# Mutating a minibinder against an N-acetyltransferase domain-containing protein

Target sequence: MLKKRDLHDSHVLYELMVDPAVFPFVRQKASSYEEFLFLTKQTIEAEERGELISRTILDEWGNPIGTITLFDIQEKAGFLGTWLGKPYHGKGYNKLAKDAFFSELFYELDIETIFMRIRKENIRSIKAAEKLEYVSLANETRKAVYDQINIQEEVYNLYEISKDQYTLSTMRDATFQDAHHLKEA

Starting minibinder, 71 residues: SPPTAAELLALLRRILRIIRKKNASRADYDELRSLYREFKRANPDPDPAVAAVLRYIRRSLERLRRRVEAQ

The predicted pose of the binder on its target:
Amino acid sequence: MLKKRDLHDSHVLYELMVDPAVFPFVRQKASSYEEFLFLTKQTIEAEERGELISRTILDEWGNPIGTITLFDIQEKAGFLGTWLGKPYHGKGYNKLAKDAFFSELFYELDIETIFMRIRKENIRSIKAAEKLEYVSLANETRKAVYDQINIQEEVYNLYEISKDQYTLSTMRDATFQDAHHLKEA
Amino acid sequence: SPPTAAELLALLRRILRIIRKKNASRADYDELRSLYREFKRANPDPDPAVAAVLRYIRRSLERLRRRVEAQ
Repeated sequence: MLKKRDLHDSHVLYELMVDPAVFPFVRQKASSYEEFLFLTKQTIEAEERGELISRTILDEWGNPIGTITLFDIQEKAGFLGTWLGKPYHGKGYNKLAKDAFFSELFYELDIETIFMRIRKENIRSIKAAEKLEYVSLANETRKAVYDQINIQEEVYNLYEISKDQYTLSTMRDATFQDAHHLKEA
Repeated sequence: SPPTAAELLALLRRILRIIRKKNASRADYDELRSLYREFKRANPDPDPAVAAVLRYIRRSLERLRRRVEAQ
């Protein structure tokens, strides 16, 4: 479940974010609770200006467990960033959060494209991304974006999730799952 | 008989092509309306994910209607 960012969640989220299993992978790091409050306030204000879209990820009981954000929105496209607190790793929360977030971005918030960047030497992450039906390599088709993320050194592959690719994948999964689930009902 | 998965996806691809047209005509609106009805009929009692896709297509049809009527 997702909700809008809220300063009241800051203490819980900060405690999760500083864990050594989480902190290295957070895009917007904070080195103190006070800095975390400041960055959260800036995030809320930037969303009001249309510069990003950010959500708090909740567990089944409404506890804040992480964040998911589309950063640097330009021309209905932005860069995905997400993190979960250590106790919530490997429990399916990442998939649930992404499913809810992508649906909201594409169908309610007028986003057309979600970008991800993956280092070219990170073969495991590349293989994981390329297994997703709705993810495609965008190095050539989005050359201007590719060049921008590689402006200092050519180290990243660019991946995209388009609204159309996501929509087609959603319908393909639904028809496949319906065929499987008919036997169990 | 219900459509195959391939037929349903081909129908959706046709729908998405019309939604993307910059200068859609009255004929494009009529076609999208017909395709939407067919797609909805093929997805009775949709789960939340399919329902979201149906809402997206319906909103797109309404936007196209307004653009065509303003011409």

All structures and binding outcomes here were computed, and none was measured in an experiment.

## Leucine 9 to methionine, asparagine 43 to arginine

The binder's Leu9, in helix 1, lay against the target's Met171 and Arg172, while Asn43, in a loop, grazed Met171. With methionine and arginine in their places, the mutant ranked higher than the starting design and became the baseline, the design to build on. Met9 also reached the target's Leu168, and Arg43 formed a salt bridge with its Asp178. Either the wider packing or the charge pair could explain the gain.

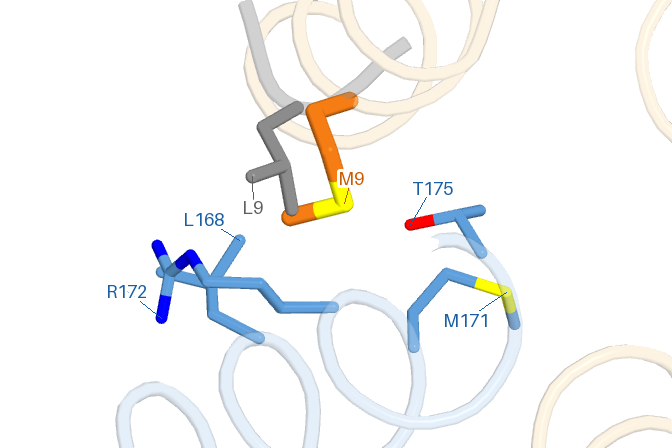
Leucine 9 to methionine near the target's Leu168, Met171 and Arg172, with the old side chain gray, the new one orange and target residues blue. Dashes in these pictures mark polar contacts in a single prediction; the discussion ignores those that don't recur across predictions.

## Leucine 12 to lysine, arginine 59 to methionine

Leu12 in the binder's helix 1 packed against the target's Thr167, Leu168 and Met171. Arg59 in helix 3 hydrogen-bonded to the target's Tyr107 backbone and paired with Glu108. Predicted affinity fell sharply, and the mutant had no reliable placement on the target. Lysine probably brought charge into a greasy patch, while methionine could not replace arginine's polar bonds.

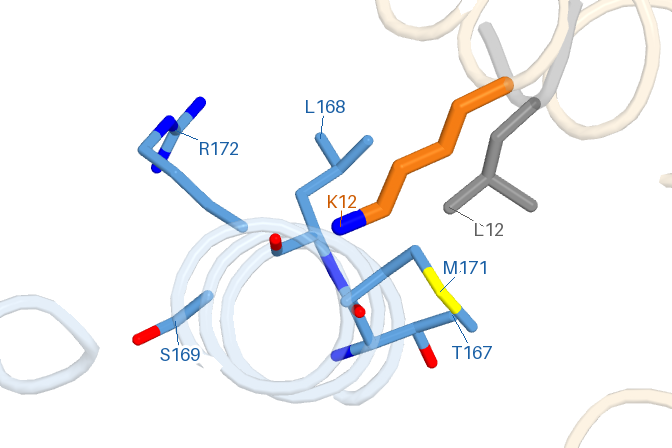
Leucine 12 to lysine, overlaid on the baseline's pose, near the target's Thr167, Leu168 and Met171.

## Arginine 43 to leucine, alanine 52 to phenylalanine

The binder's Arg43 held the salt bridge to Asp178, and its Ala52, in helix 3, rested on the target's Tyr107. This mutant scored far below the baseline, with its binding mode left uncertain. Leucine gave up the charge pair, and phenylalanine may have been too bulky for a spot that alanine fitted.

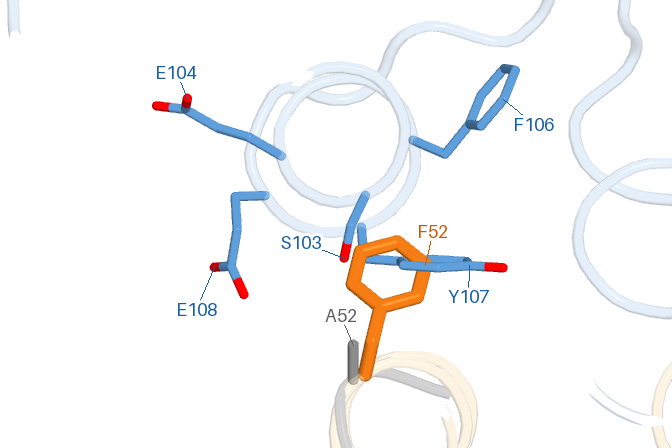
Alanine 52 to phenylalanine, overlaid on the baseline's pose, near the target's Ser103, Tyr107 and Glu108.

## Leucine 8 to tryptophan, tyrosine 56 to histidine

Leu8 in the binder's helix 1 touched the target's Thr175, and Tyr56 in helix 3 lay against its Tyr107 and Lys163. The mutant ranked lower. Trp8 added contact with Met171, but His56 kept only Tyr107. Elsewhere, the binder's Phe39 lost Met171 and its Ala52 lost Tyr107, suggesting that a larger ring at 8 or a smaller one at 56 had unsettled the fit.

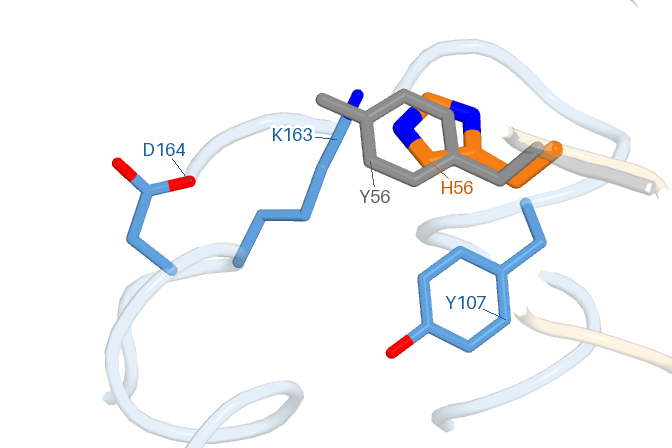
Tyrosine 56 to histidine near the target's Tyr107, Lys163 and Asp164.

## Methionine 9 to alanine, valine 53 to alanine

The binder's Met9 covered the target's Leu168, Met171 and Arg172, and Val53 in helix 3 sat against Tyr107, Thr167 and Met171. Cutting both back to alanine brought a steep fall in predicted affinity. No dependable pose emerged, probably because methyl groups left too much of the hydrophobic interface unfilled.

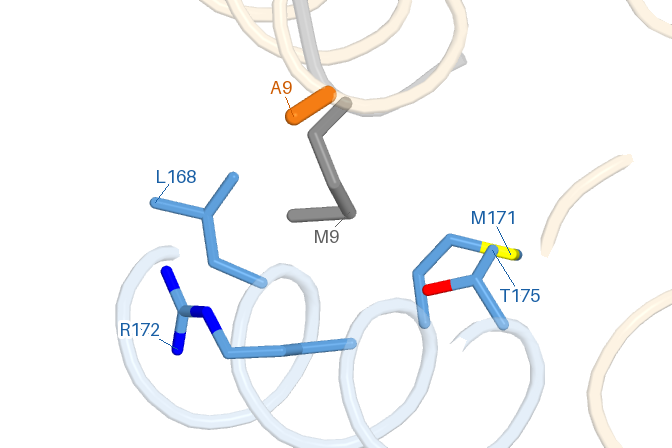
Methionine 9 to alanine, overlaid on the baseline's pose, near the target's Leu168, Met171 and Arg172.

## Methionine 9 to leucine, valine 50 to threonine

Here the binder's Met9, which lay on Leu168, Met171 and Arg172, reverted to leucine, and Val50, a helix 3 contact of the target's Met171, became threonine. The mutant scored below the baseline. Leu9 lost Leu168, Thr50 still touched Met171, and the binder's Leu16 picked up the target's Asp164. Leucine's shorter reach or threonine's hydroxyl beside a nonpolar partner may have been the cost.

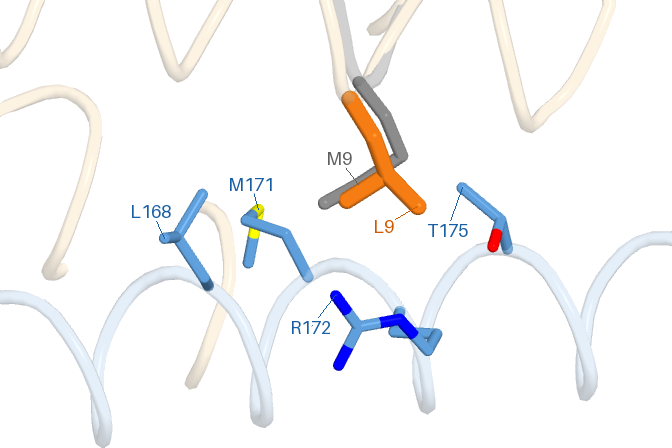
Methionine 9 to leucine near the target's Leu168, Met171 and Arg172.

## Methionine 9 to leucine, valine 53 to arginine

The same reversion of the binder's Met9 was paired with arginine in place of Val53, which nestled among the target's Tyr107, Thr167 and Met171. This mutant ranked far lower and could not be placed with confidence. Earlier designs with Leu9 had kept their poses, so the likelier cause was a long, charged arginine in valine's compact space.

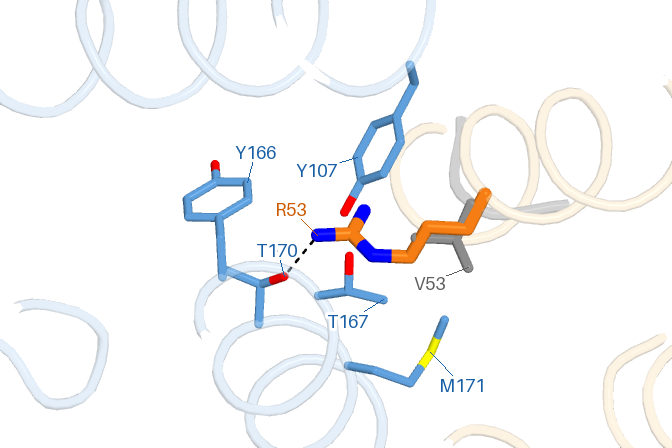
Valine 53 to arginine near the target's Tyr107, Thr167, Thr170 and Met171.

## Leucine 16 to phenylalanine, tyrosine 56 to methionine

In the baseline, Leu16 of helix 1 met the target's Thr167 and Leu168, while Tyr56 leaned on its Tyr107 and Lys163. Predicted affinity fell a long way, and the modelled complex was unreliable. Both replacements were hydrophobic, so shape may have been the problem: a rigid ring arrived at 16 and a flat packing surface disappeared from 56.

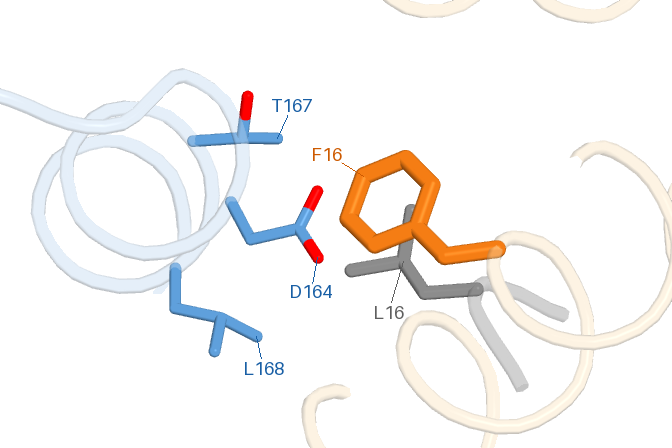
Leucine 16 to phenylalanine near the target's Asp164, Thr167 and Leu168.

## Arginine 13 to isoleucine, tyrosine 56 to arginine

Arg13 in the binder's helix 1 sat near the like-charged Arg172 of the target, and Tyr56 packed against Tyr107 and Lys163. The mutant scored far lower, without a trustworthy pose. Isoleucine removed one possible repulsion, but arginine at 56 may have created another with the target's Lys163, besides giving up the ring.

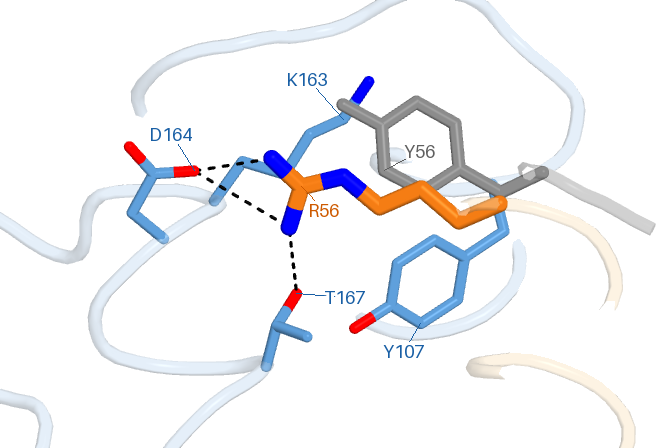
Tyrosine 56 to arginine near the target's Tyr107, Lys163 and Asp164.

## Leucine 8 to tyrosine, leucine 12 to phenylalanine

These binder leucines were a helical turn apart, Leu8 on the target's Thr175 and Leu12 on Thr167, Leu168 and Met171. Making both aromatic sent predicted affinity far down and left the docking in doubt. The rings may have crowded the helix away from the target.

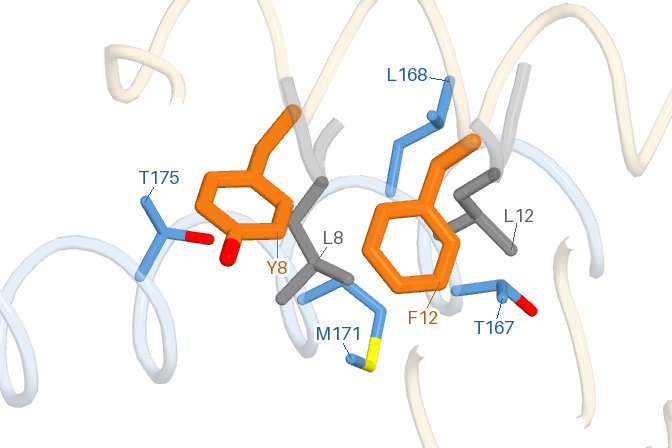
Leucine 12 to phenylalanine and leucine 8 to tyrosine near the target's Thr167, Leu168, Met171 and Thr175.

## Arginine 55 to histidine, tyrosine 56 to phenylalanine

In the binder's helix 3, Arg55 formed a salt bridge with the target's Glu108, next to Tyr56 on Tyr107 and Lys163. The mutant ranked below the baseline. Phe56 preserved tyrosine's packing, whereas His55 only brushed Glu108. The lost salt bridge was a plausible cause, though the missing tyrosine hydroxyl could also have mattered.

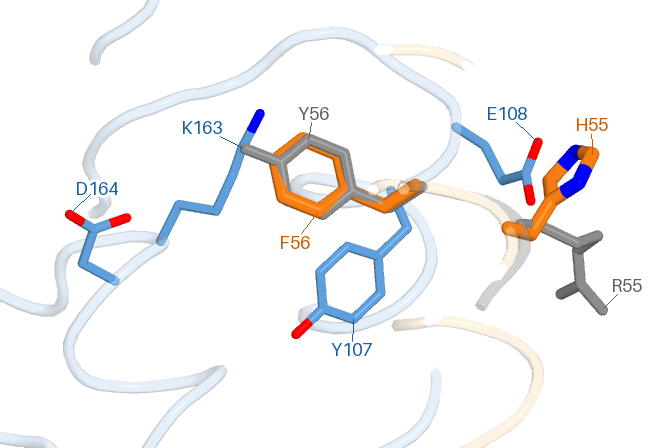
Tyrosine 56 to phenylalanine and arginine 55 to histidine near the target's Tyr107, Glu108 and Lys163.

## Arginine 55 to tyrosine, tyrosine 56 to methionine

The same binder positions changed again, removing Arg55 from the target's Glu108 and Tyr56 from its Tyr107 and Lys163. Predicted affinity fell heavily, and no convincing pose remained. Histidine and phenylalanine at 56 had kept a pose, while mutants with methionine or arginine had not. That pointed to a need for a ring, although each carried another mutation.

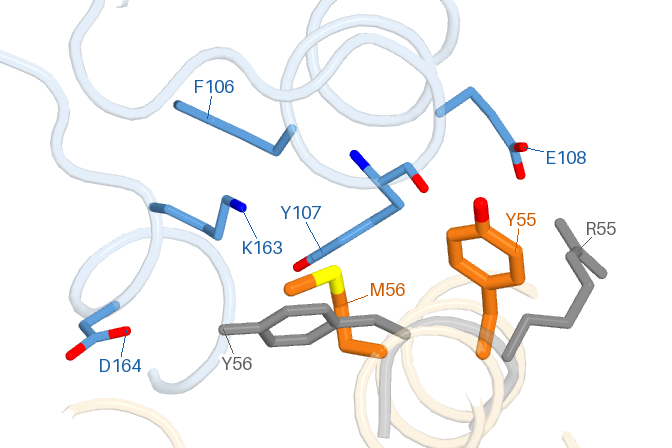
Tyrosine 56 to methionine and arginine 55 to tyrosine, overlaid on the baseline's pose, near the target's Tyr107, Glu108 and Lys163.

## Alanine 5 to proline, valine 53 to isoleucine

Ala5, early in the binder's helix 1, skimmed the target's Thr175, and Val53 sat against Tyr107, Thr167 and Met171. The mutant ranked far higher and became the baseline, carrying Met9 and Arg43 forward too. Pro5 packed against Thr175, while Ile53 kept Tyr107 and Thr167 and traded Met171 for Thr170. Proline is often tolerated at the start of a helix, and isoleucine adds one carbon to valine's branched shape. Either or both may have made the fit snugger.

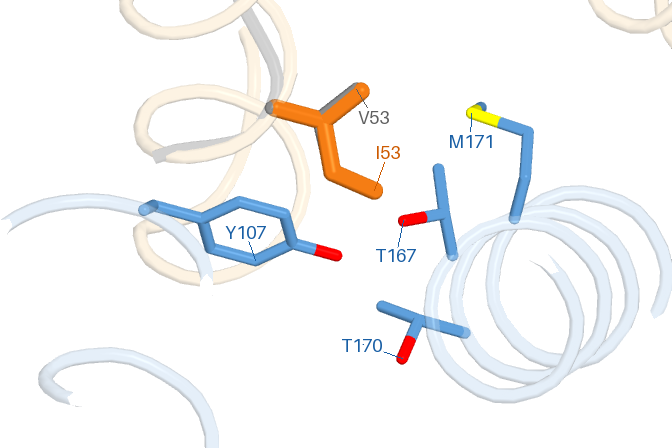
Valine 53 to isoleucine near the target's Tyr107, Thr167, Thr170 and Met171.

## Arginine 13 to alanine, alanine 49 to glycine

The binder's Arg13 still lay near the target's Arg172, and Ala49 in helix 3 lightly touched Thr170. This mutant scored below the new baseline, and neither replacement kept a consistent contact. Any relief of charge repulsion was apparently outweighed, perhaps because glycine tends to loosen a helix.

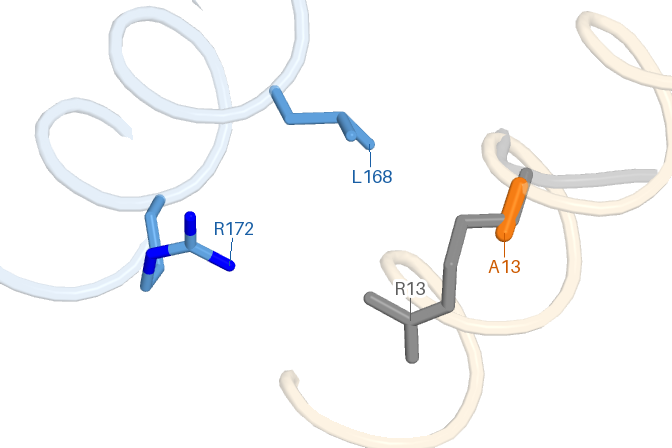
Arginine 13 to alanine near the target's Leu168 and Arg172.

## Alanine 49 to glycine, arginine 55 to alanine

In this baseline, the binder's Ala49 and Arg55 had only glancing contact with the target's Thr170 and Glu108, respectively. Predicted affinity fell sharply. Gly49 still grazed Thr170, and Ala55 had no lasting partner. Salt bridges also vanished elsewhere, from the binder's Arg20 to the target's Glu112 and from Arg59 to Glu108. The local changes seemed too small to explain this, so a more flexible or shifted helix 3 may have contributed.

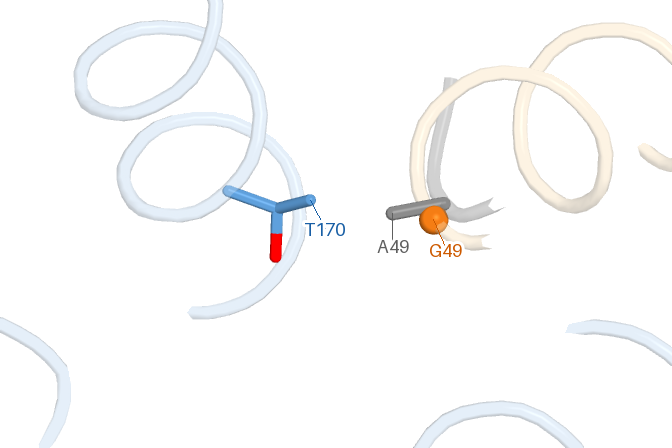
Alanine 49 to glycine near the target's Thr170.

## Aspartate 47 to leucine, isoleucine 53 to serine

Asp47, in a binder loop, just reached the target's Gln177, while Ile53 packed against Tyr107, Thr167 and Thr170. The mutant ranked far lower, with no well-defined binding mode. Small, polar serine probably left isoleucine's space empty, echoing alanine at 53, though the loop mutation may have shared the blame.

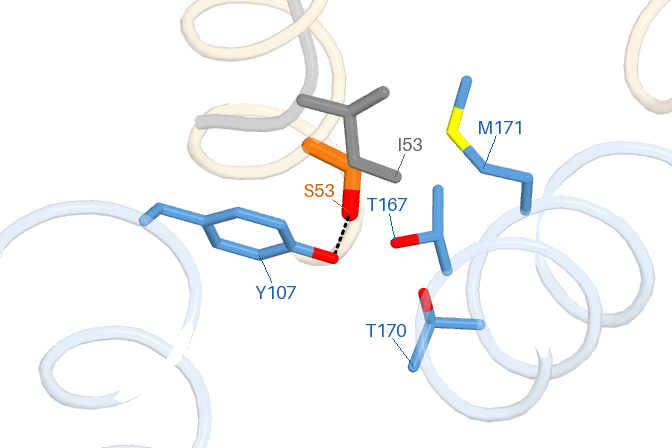
Isoleucine 53 to serine near the target's Tyr107, Thr167 and Thr170.

## Leucine 16 to glutamine, arginine 59 to tryptophan

The binder's Leu16 rested on the target's Thr167 and Leu168, and Arg59 engaged Glu108 and the Tyr107 backbone. The mutant scored far below the baseline, and its position on the target was uncertain. Glutamine likely suited the nonpolar contact poorly, and tryptophan had no charge to offer Glu108.

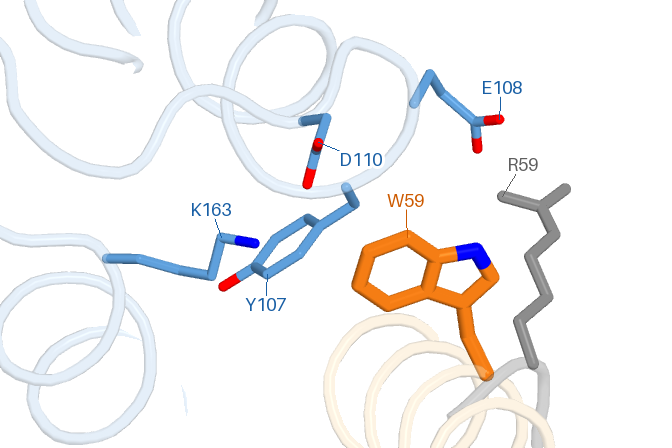
Arginine 59 to tryptophan, overlaid on the baseline's pose, near the target's Tyr107 and Glu108.

## The final design

The best design combined alanine 5 to proline, leucine 9 to methionine, asparagine 43 to arginine and valine 53 to isoleucine. It ranked far above the start, with a confidently predicted interface.

Final sequence: SPPTPAELMALLRRILRIIRKKNASRADYDELRSLYREFKRARPDPDPAVAAILRYIRRSLERLRRRVEAQ

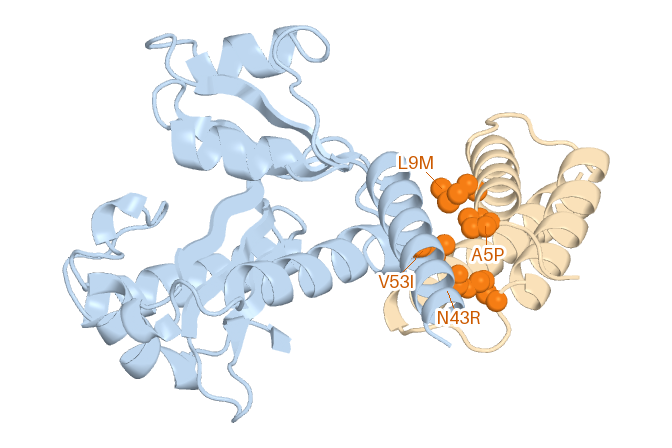
The final complex, with the target pale blue, the binder pale orange and side chains that differ from the start as orange spheres.

## What this target wants from a binder

The predictions favored close nonpolar packing on the target's Tyr107 and its helical surface at Thr167, Leu168, Thr170, Met171 and Thr175. The binder's helix 1 supplied proline at 5, methionine at 9 and leucines at 8, 12 and 16, with Phe39 helping to cover Met171. On helix 3, the preferred set was valine at 50, a small residue at 52, isoleucine at 53 and an aromatic ring at 56, ideally tyrosine.

Around that core, the predictions favored binder arginines facing the target's acids: Arg20 with Glu112 and Asp164, Arg43 with Asp178, and Arg59 with Glu108. Arg55 also looked worth keeping, and neither mutant that replaced Arg13 improved.

They disfavored charged or polar side chains at 12, 16 and 53, shrinking 9 or 53, new rings at 8, 12, 16 and 52, and glycine at 49. Because mutations always came in pairs, each single-position preference remains an inference.